User: The target is a bacterial DUF4242 domain-containing protein, with this sequence: MPRYLIERTFPDGLNLPMNDIGATALGGIIMRNAEKGVTWVQSFVSPDKSKSFCIYDSPSPEAIRSTAQKNSLPVDKITEVRVLDPYFYR

The starting binder is this nanobody: QVQLQESGGGLVQPGGSLRLSCAASGSIDSIEIMGWYRQVPGKERELVATIASTGVLIFADSARGRFTISRGNAKNTVYLQMNNLKPEDTAVYYCWSFILLGTFRKTWGQGTQVTVSS

In silico complex, binder last:
């Protein structure tokens, strides 16, 4: 499964609360992603919460854009990537 | 944008029932969670019950077992059925939504008064 880096900008900040409301909202996002074969791997968020860098496994960048639209998430750029992990060199 | 309109508040005797309704308009496809908070004057708003697009429910302990929350046939309407009402349930009840548009924003209705007279 190809892996992608998705860059997103949130002009008003990423306001996903760290509670049951936030977990419930993420559940909806994950479910809609799965309908298109898109799997969230990990995300990195800037300290001011204005940007995110999300790692997804997906059959195509088009599937990522389709699910982003359904989830009302911004997409600045999608880049296909490969994993480079220090563990691989041990 | 999402706008929320509540209805169904009023006066009721202890042990009575009320059904609150909330209708959403505007960008309703962006709504992930809808539900109800309530506020007693001088206190912060507190969660009562919510229902997610996935069907997941969240209830405050004070509401569990007495209140139910349901979605109407259209996904833009939510009902709060309040049974066995107590004077402590007296508050302004606000319809509330959590929307995915942009930055996971909260949207509030204008509130409806519920008064349980002893």
């Amino acid at each position: 499964m190809p892996r992608y880096l998705i860059e997103r900008t949130f002009p008003d900040g990423l306001n996903l609360p760290m509670n049951d409301i936030g977990a419930t909202a993420l559940g909806g996002i994950i479910m809609r992603n799965a309908e298109k074969g898109v799997t969230w791997v990990q995300s990195f968020v800037s300290p001011d919460k204005s940007k995110s860098f999300c790692i997804y496994d997906s059959p195509s960048p088009e599937a990522i854009r389709s699910t982003a639209q359904k989830n009302s998430l911004p997409v600045d750029k999608i880049t296909e990537v490969r994993v480079l992990d220090p563990y691989f060199y041990r | 944008q999402v706008q929320l309109q509540e209805s169904g508040g009023g006066l009721v005797q202890p042990g009575g029932s009320l059904r609150l309704s909330c209708a959403a308009s505007g960008s309703i496809d962006s709504i992930e969670i809808m539900g109800w908070y309530r506020q007693v004057p001088g206190k912060e708003r507190e969660l009562v019950a919510t229902i997610a697009s996935t069907g997941v429910l969240i209830f405050a302990d004070s509401a569990r077992g007495r209140f139910t929350i349901s979605r109407g046939n259209a996904k833009n309407t939510v009902y709060l059925q309040m049974n066995n009402l107590k004077p402590e349930d007296t508050a302004v009840y606000y319809c509330w939504s959590f929307i995915l548009l942009g930055t996971f924003r909260k949207t509030w209705g204008q509130g409806t008064q519920v008064t349980v007279s002893s």

Where do they meet?

Reply: The modelled site covers a target helix from Asp20 to Arg32, the loop from Phe10 to Pro17, and the stretch from Lys70 to Pro74. Numbering is sequential along each chain, not by an antibody scheme. All structures and binding effects here are computed, not measured.

User: The binder's Glu32, in CDR1, rests against target Ala25 and forms a salt bridge with target Arg32. Does Glu32→Leu make it a weaker binder?

Reply: No, a stronger one is predicted, and this becomes the running best. Leucine gives up the salt bridge but touches both Ala25 and Ile29, so this nonpolar patch probably suits a hydrocarbon side chain. Elsewhere, the backbone of binder Asp29 gains a hydrogen bond to Arg32, and binder Leu100 reaches target Leu73.

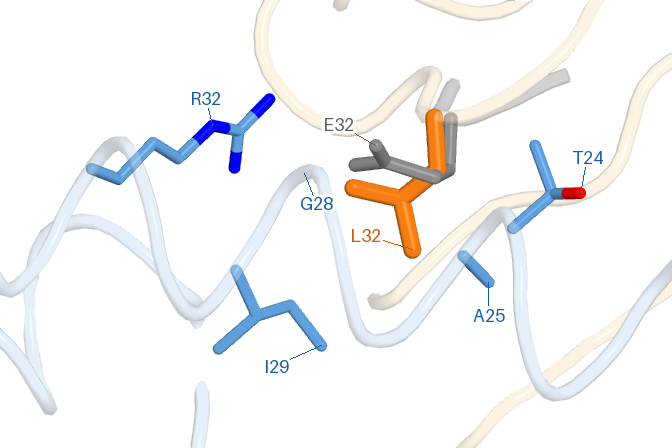
Glu32→Leu beside Ala25, Ile29 and Arg32, with the old side chain gray, the new one orange and target residues blue. Each close-up shows one of several predicted models, with close polar atoms joined by dashes; the discussion ignores those that don't recur across predictions.

User: Binder Thr103, in CDR3, hydrogen-bonds to the backbone of target Gly13 and Leu14. Is the Thr103→Asn variant predicted to bind more strongly?

Reply: Yes, it appears to, and the mutation is kept. Asparagine bonds to the backbone of Gly13 and Asn15 and leans on Phe10. Its amide can both donate and accept hydrogen bonds, and may fit this loop better than threonine's shorter hydroxyl side chain.

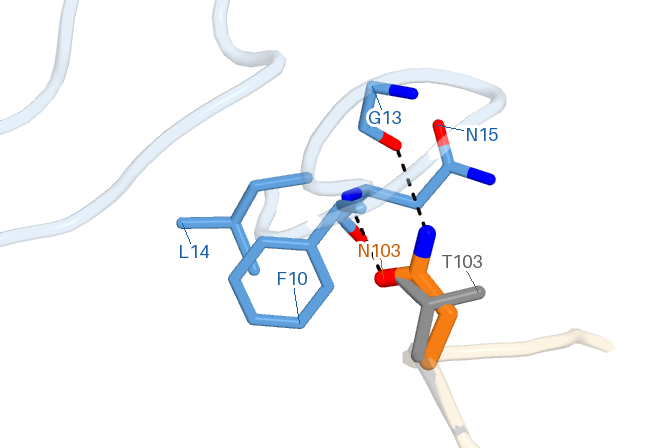
Thr103→Asn with target Phe10, Gly13, Leu14 and Asn15.

User: Binder Ile28, in CDR1, has no lasting contact with the target. With Ile28→Thr, is binding tightened or loosened?

Reply: Seemingly neither, in the prediction. Threonine also stays clear of the target, which likely explains the indifference. The running best keeps isoleucine.

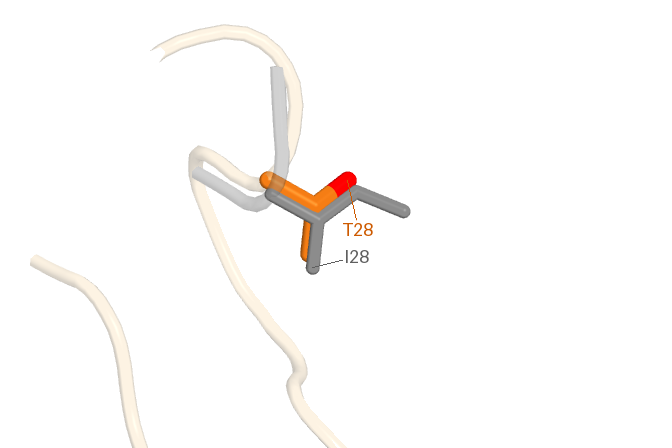
Ile28→Thr, with no target residue near enough to draw.

User: Binder Asn103 has those backbone bonds and the Phe10 contact. Is binding diminished in the Asn103→Met variant?

Reply: Yes, greatly diminished in the model, so asparagine stays. No reliable binding arrangement emerges, leaving no new contacts to read. Methionine probably cannot replace the hydrogen bonds that both threonine and asparagine offer the target loop.

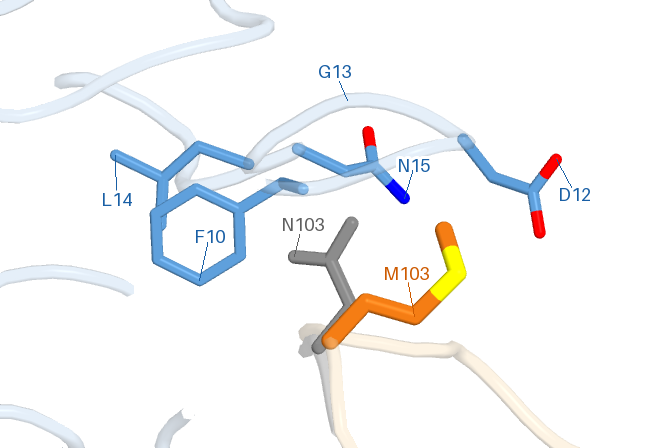
Asn103→Met with target Phe10, Asp12, Gly13, Leu14 and Asn15.

User: Binder Ser53, in CDR2, only grazes target Gly28. Does Ser53→Leu impair binding?

Reply: No, it improves predicted binding and joins the running best. Leucine lies across Gly28, Met31 and Arg32, while binder Thr54 gains contact with Gly27. Glycine leaves an open spot on a helix surface, and the larger nonpolar side chain plausibly fills it.

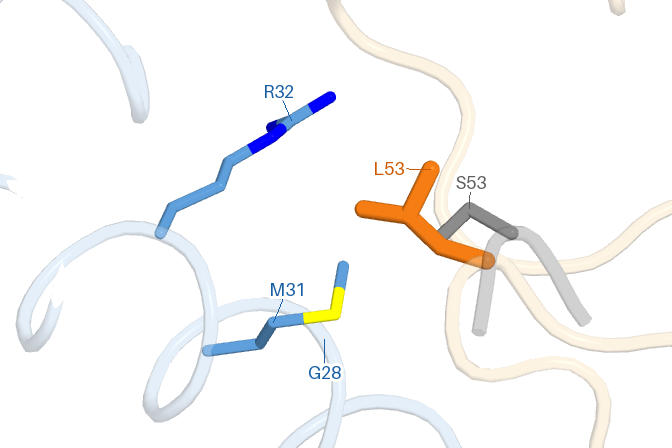
Ser53→Leu with target Gly28, Met31 and Arg32.

User: Binder Gly55, also in CDR2, makes no steady contact. Does Gly55→Asp weaken the binder?

Reply: No, predicted binding is about unchanged. The aspartate finds no partner on the target, so its charge seems to matter little. The running best stays as it is.

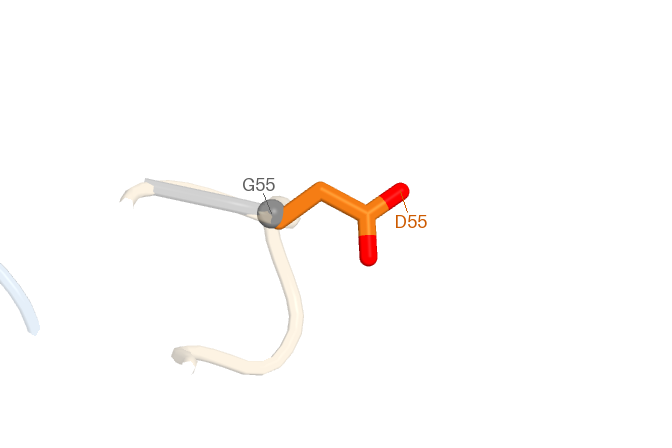
Gly55→Asp, with no target residue close enough to show.

User: Binder Phe98, in CDR3, sits against target Pro17, Ile21 and Ala25. Is the Phe98→Val variant predicted to bind more strongly?

Reply: No, it appears to bind more weakly and is dropped. Valine loses Pro17 and only brushes Ile21 and Ala25. It is nonpolar too, but probably too short to span the loop and helix as the ring does.

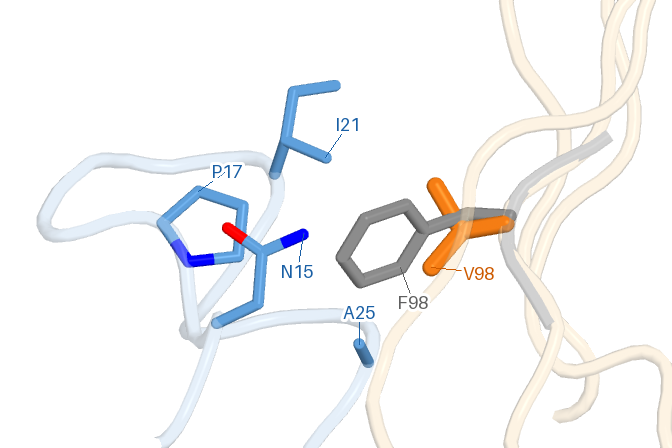
Phe98→Val with target Asn15, Pro17, Ile21 and Ala25.

User: In the binder, Ser30 has no steady contact, Ile33 touches target Ile21, Thr24 and Ala25, and Phe104 lies against Leu14, Asn15, Leu16 and Ile29, with a backbone bond to Asn15. With Ser30→Gly/Ile33→Val/Phe104→Ile, is binding tightened or loosened?

Reply: Loosened a great deal, by the look of the prediction, so none is kept. Gly30 grazes Arg32, Val33 retains only Ala25, and Ile104 holds just Leu16 and the backbone bond. Binder Phe98 also loses Ala25, though a few contacts form elsewhere. Shrinking two nonpolar side chains may hollow out the interface, but no single mutation can be blamed.

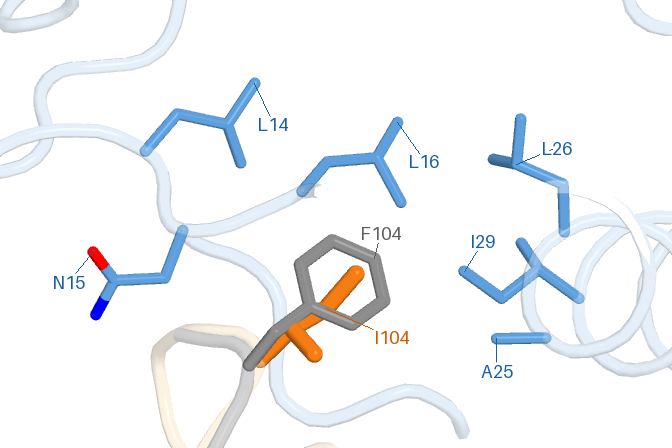
Phe104→Ile with target Leu14, Asn15, Leu16 and Ile29.

User: Binder Thr54, in CDR2, rests on target Gly27. Is binding diminished in the Thr54→Ser variant?

Reply: Yes, the model has it diminished, and threonine stays. Serine loses Gly27 and scarcely reaches Met31. Both residues carry a hydroxyl, so threonine's methyl group is the likely source of the closer fit.

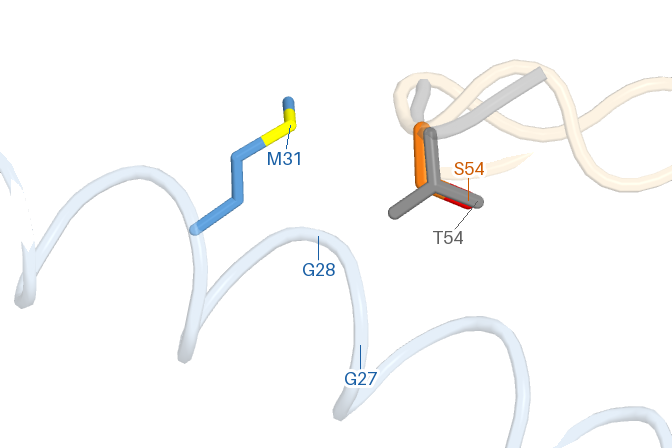
Thr54→Ser with target Gly27, Gly28 and Met31.

User: Binder Ile33, in CDR1, meets target Ile21, Thr24 and Ala25. Does Ile33→Phe impair binding?

Reply: Yes, predicted binding is severely impaired, and the candidate is dropped. The model finds no convincing complex. Isoleucine already sits close against the helix, so a rigid ring may simply lack room.

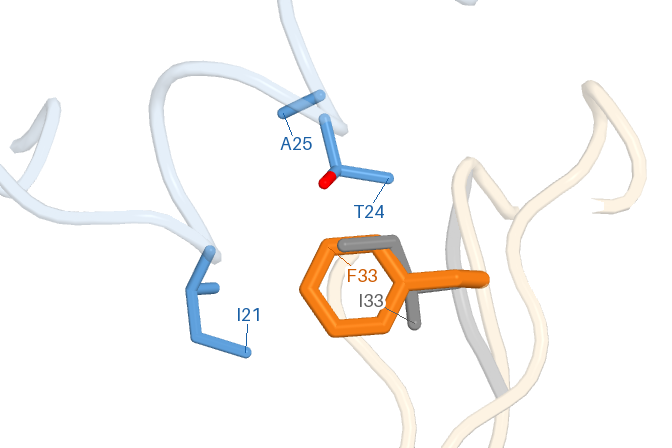
Ile33→Phe with target Ile21, Thr24 and Ala25.

User: Binder Ile31 skims target Arg32, binder Ala52 skims Thr24, and binder Val56 sits against Thr24. Does Ile31→Tyr/Ala52→Ile/Val56→Ser make a weaker binder?

Reply: Yes, a far weaker one is predicted, so the running best stands. No dependable placement on the target is found. Added bulk at 31 or 52 could crowd the helix, and serine could give up valine's nonpolar contact, but these effects cannot be separated.

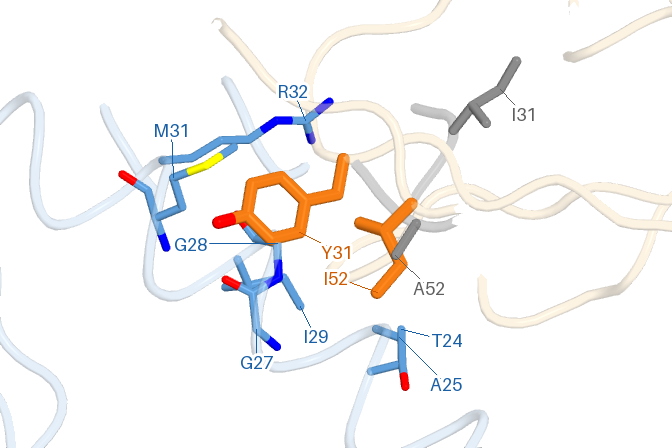
Ile31→Tyr/Ala52→Ile overlaid on the earlier design's pose, with target Thr24, Gly28, Met31 and Arg32.

User: Back at binder Phe98, against target Pro17, Ile21 and Ala25, is the Phe98→Ile variant predicted to bind more strongly?

Reply: No, it appears weaker, and phenylalanine stays. Isoleucine keeps Pro17 but loses Ile21 and Ala25. Binder Ala52 and Ile58 gain contacts with Thr24 and Ile21 respectively, evidently without compensating. Taken with valine, this suggests the position needs the ring's reach and breadth.

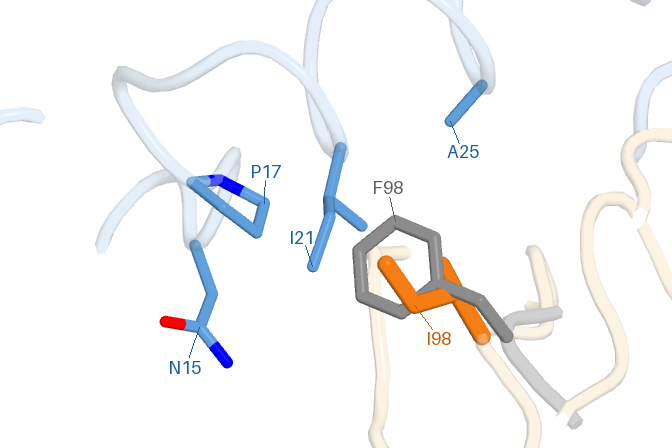
Phe98→Ile with target Asn15, Pro17, Ile21 and Ala25.

User: Binder Thr50 lightly touches target Ile21, Val56 contacts Thr24, and Leu100 nestles against Ile29, Asn71 and Leu73. With Thr50→Gly/Val56→Asn/Leu100→Phe, is binding tightened or loosened?

Reply: Much loosened, according to the model, and the set is discarded. Gly50 makes no steady contact, Asn56 just grazes Thr24, and Phe100 keeps Ile29 and Leu73 but loses Asn71. Other contacts shift, with binder Ile58 moving from Asp20 to Thr24. Poorer packing may be responsible, though each mutation's share is unknown.

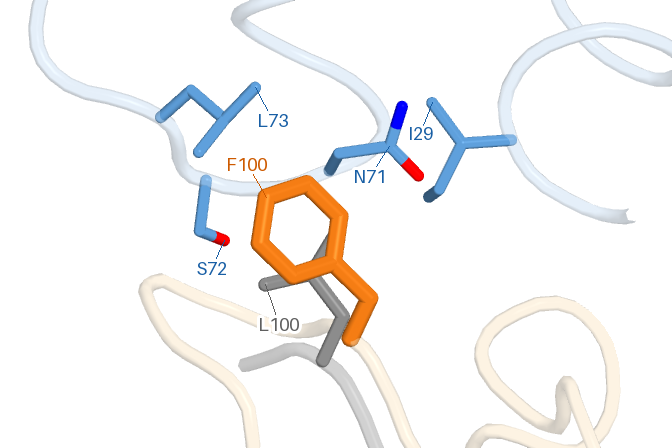
Leu100→Phe with target Ile29, Asn71, Ser72 and Leu73.

User: Returning to binder Ile33 and its contacts with target Ile21, Thr24 and Ala25, is binding diminished in the Ile33→Tyr variant?

Reply: Yes, sharply diminished in the prediction, so isoleucine remains. As with phenylalanine, no credible bound arrangement appears. The shared result suggests that this spot is too tight for an aromatic ring, with or without a hydroxyl.

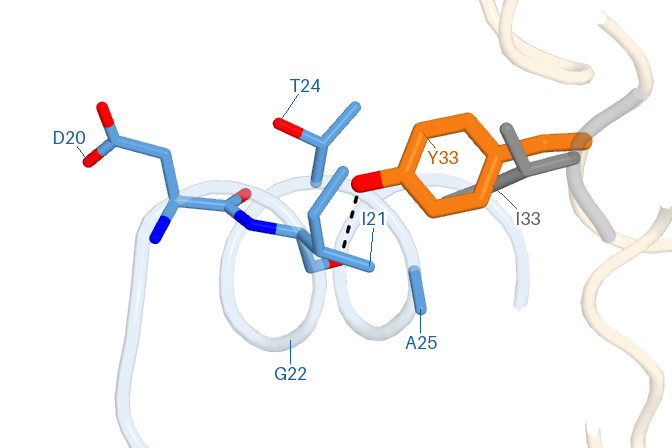
Ile33→Tyr with target Asp20, Ile21, Thr24 and Ala25.

User: Binder Gly55 and Lys106 have no steady contacts, while Gly102, in CDR3, makes a backbone-to-backbone hydrogen bond with target Ser72. Does Gly55→Asp/Gly102→Phe/Lys106→Glu impair binding?

Reply: No, it improves predicted binding, and all three enter the running best. Phe102 keeps the same backbone bond, and Asp55 and Glu106 stay off the target, so the contacts do not explain the gain. Gly55→Asp alone makes little difference, which hints at the other two or the combination. Replacing a flexible glycine might steady CDR3, but that is conjecture.

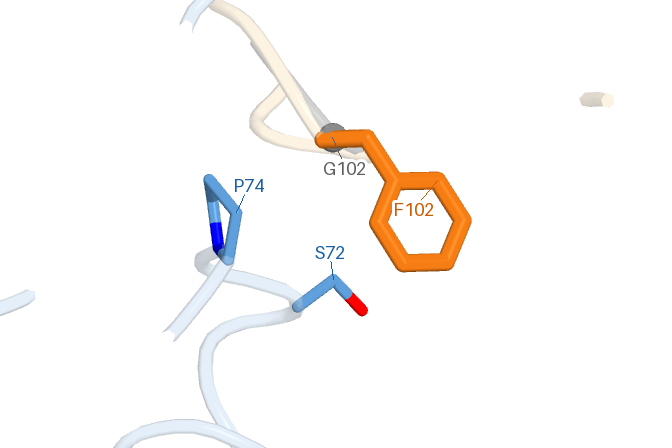
Gly102→Phe with target Ser72 and Pro74.

User: Binder Asp29, in CDR1, hydrogen-bonds through its backbone to target Arg32. Does Asp29→Gln make a weaker binder?

Reply: No, binding is expected to be about the same, and aspartate stays. Glutamine keeps the bond, presumably because a backbone interaction depends little on the side chain.

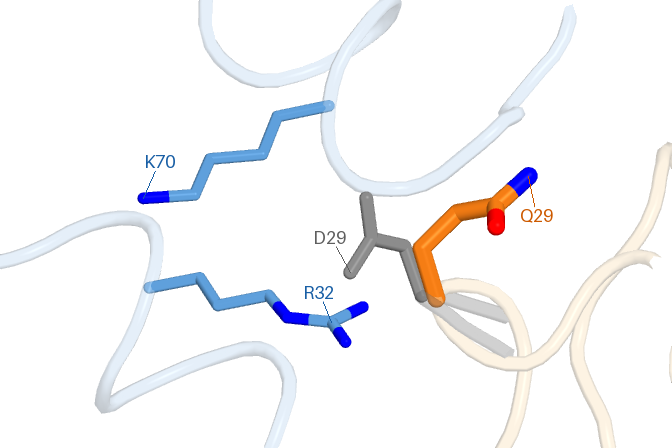
Asp29→Gln with target Arg32 and Lys70.

User: Which design is best overall?

Reply: The one carrying Glu32→Leu/Ser53→Leu/Gly55→Asp/Gly102→Phe/Thr103→Asn/Lys106→Glu. It is predicted to bind far better than the start, with a confidently modelled interface. Its sequence is: QVQLQESGGGLVQPGGSLRLSCAASGSIDSILIMGWYRQVPGKERELVATIALTDVLIFADSARGRFTISRGNAKNTVYLQMNNLKPEDTAVYYCWSFILLFNFRETWGQGTQVTVSS

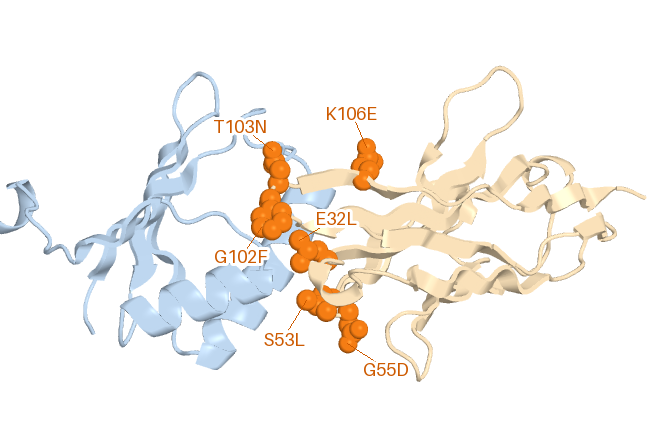
The whole final complex, with the target pale blue, the binder pale orange and side chains that differ from the start as orange spheres.

User: What does this target want from a binder?

Reply: The predictions favor close nonpolar cover of the target helix. On the binder, that means leucine at 32 over Ala25 and Ile29, leucine at 53 over Gly28, Met31 and Arg32, isoleucine at 33, threonine at 54, and phenylalanine at 98 spanning Pro17, Ile21 and Ala25. Binder Val56, Ile58, Trp96, Leu100 and Phe104 complete the modelled packing, though none is tested alone.

At the target's Gly13 to Asn15 loop, they favor a small hydrogen-bonding side chain at binder position 103, with asparagine the best of those tried. Backbone bonds from binder positions 29, 102 and 104 add support, while 28, 29 and 55 tolerate the single mutations tried.

The predictions argue against aromatic rings at 33, smaller branched side chains at 98, serine at 54 and methionine at 103. They also favor nonpolar contact at binder position 32 over keeping its salt bridge to the target.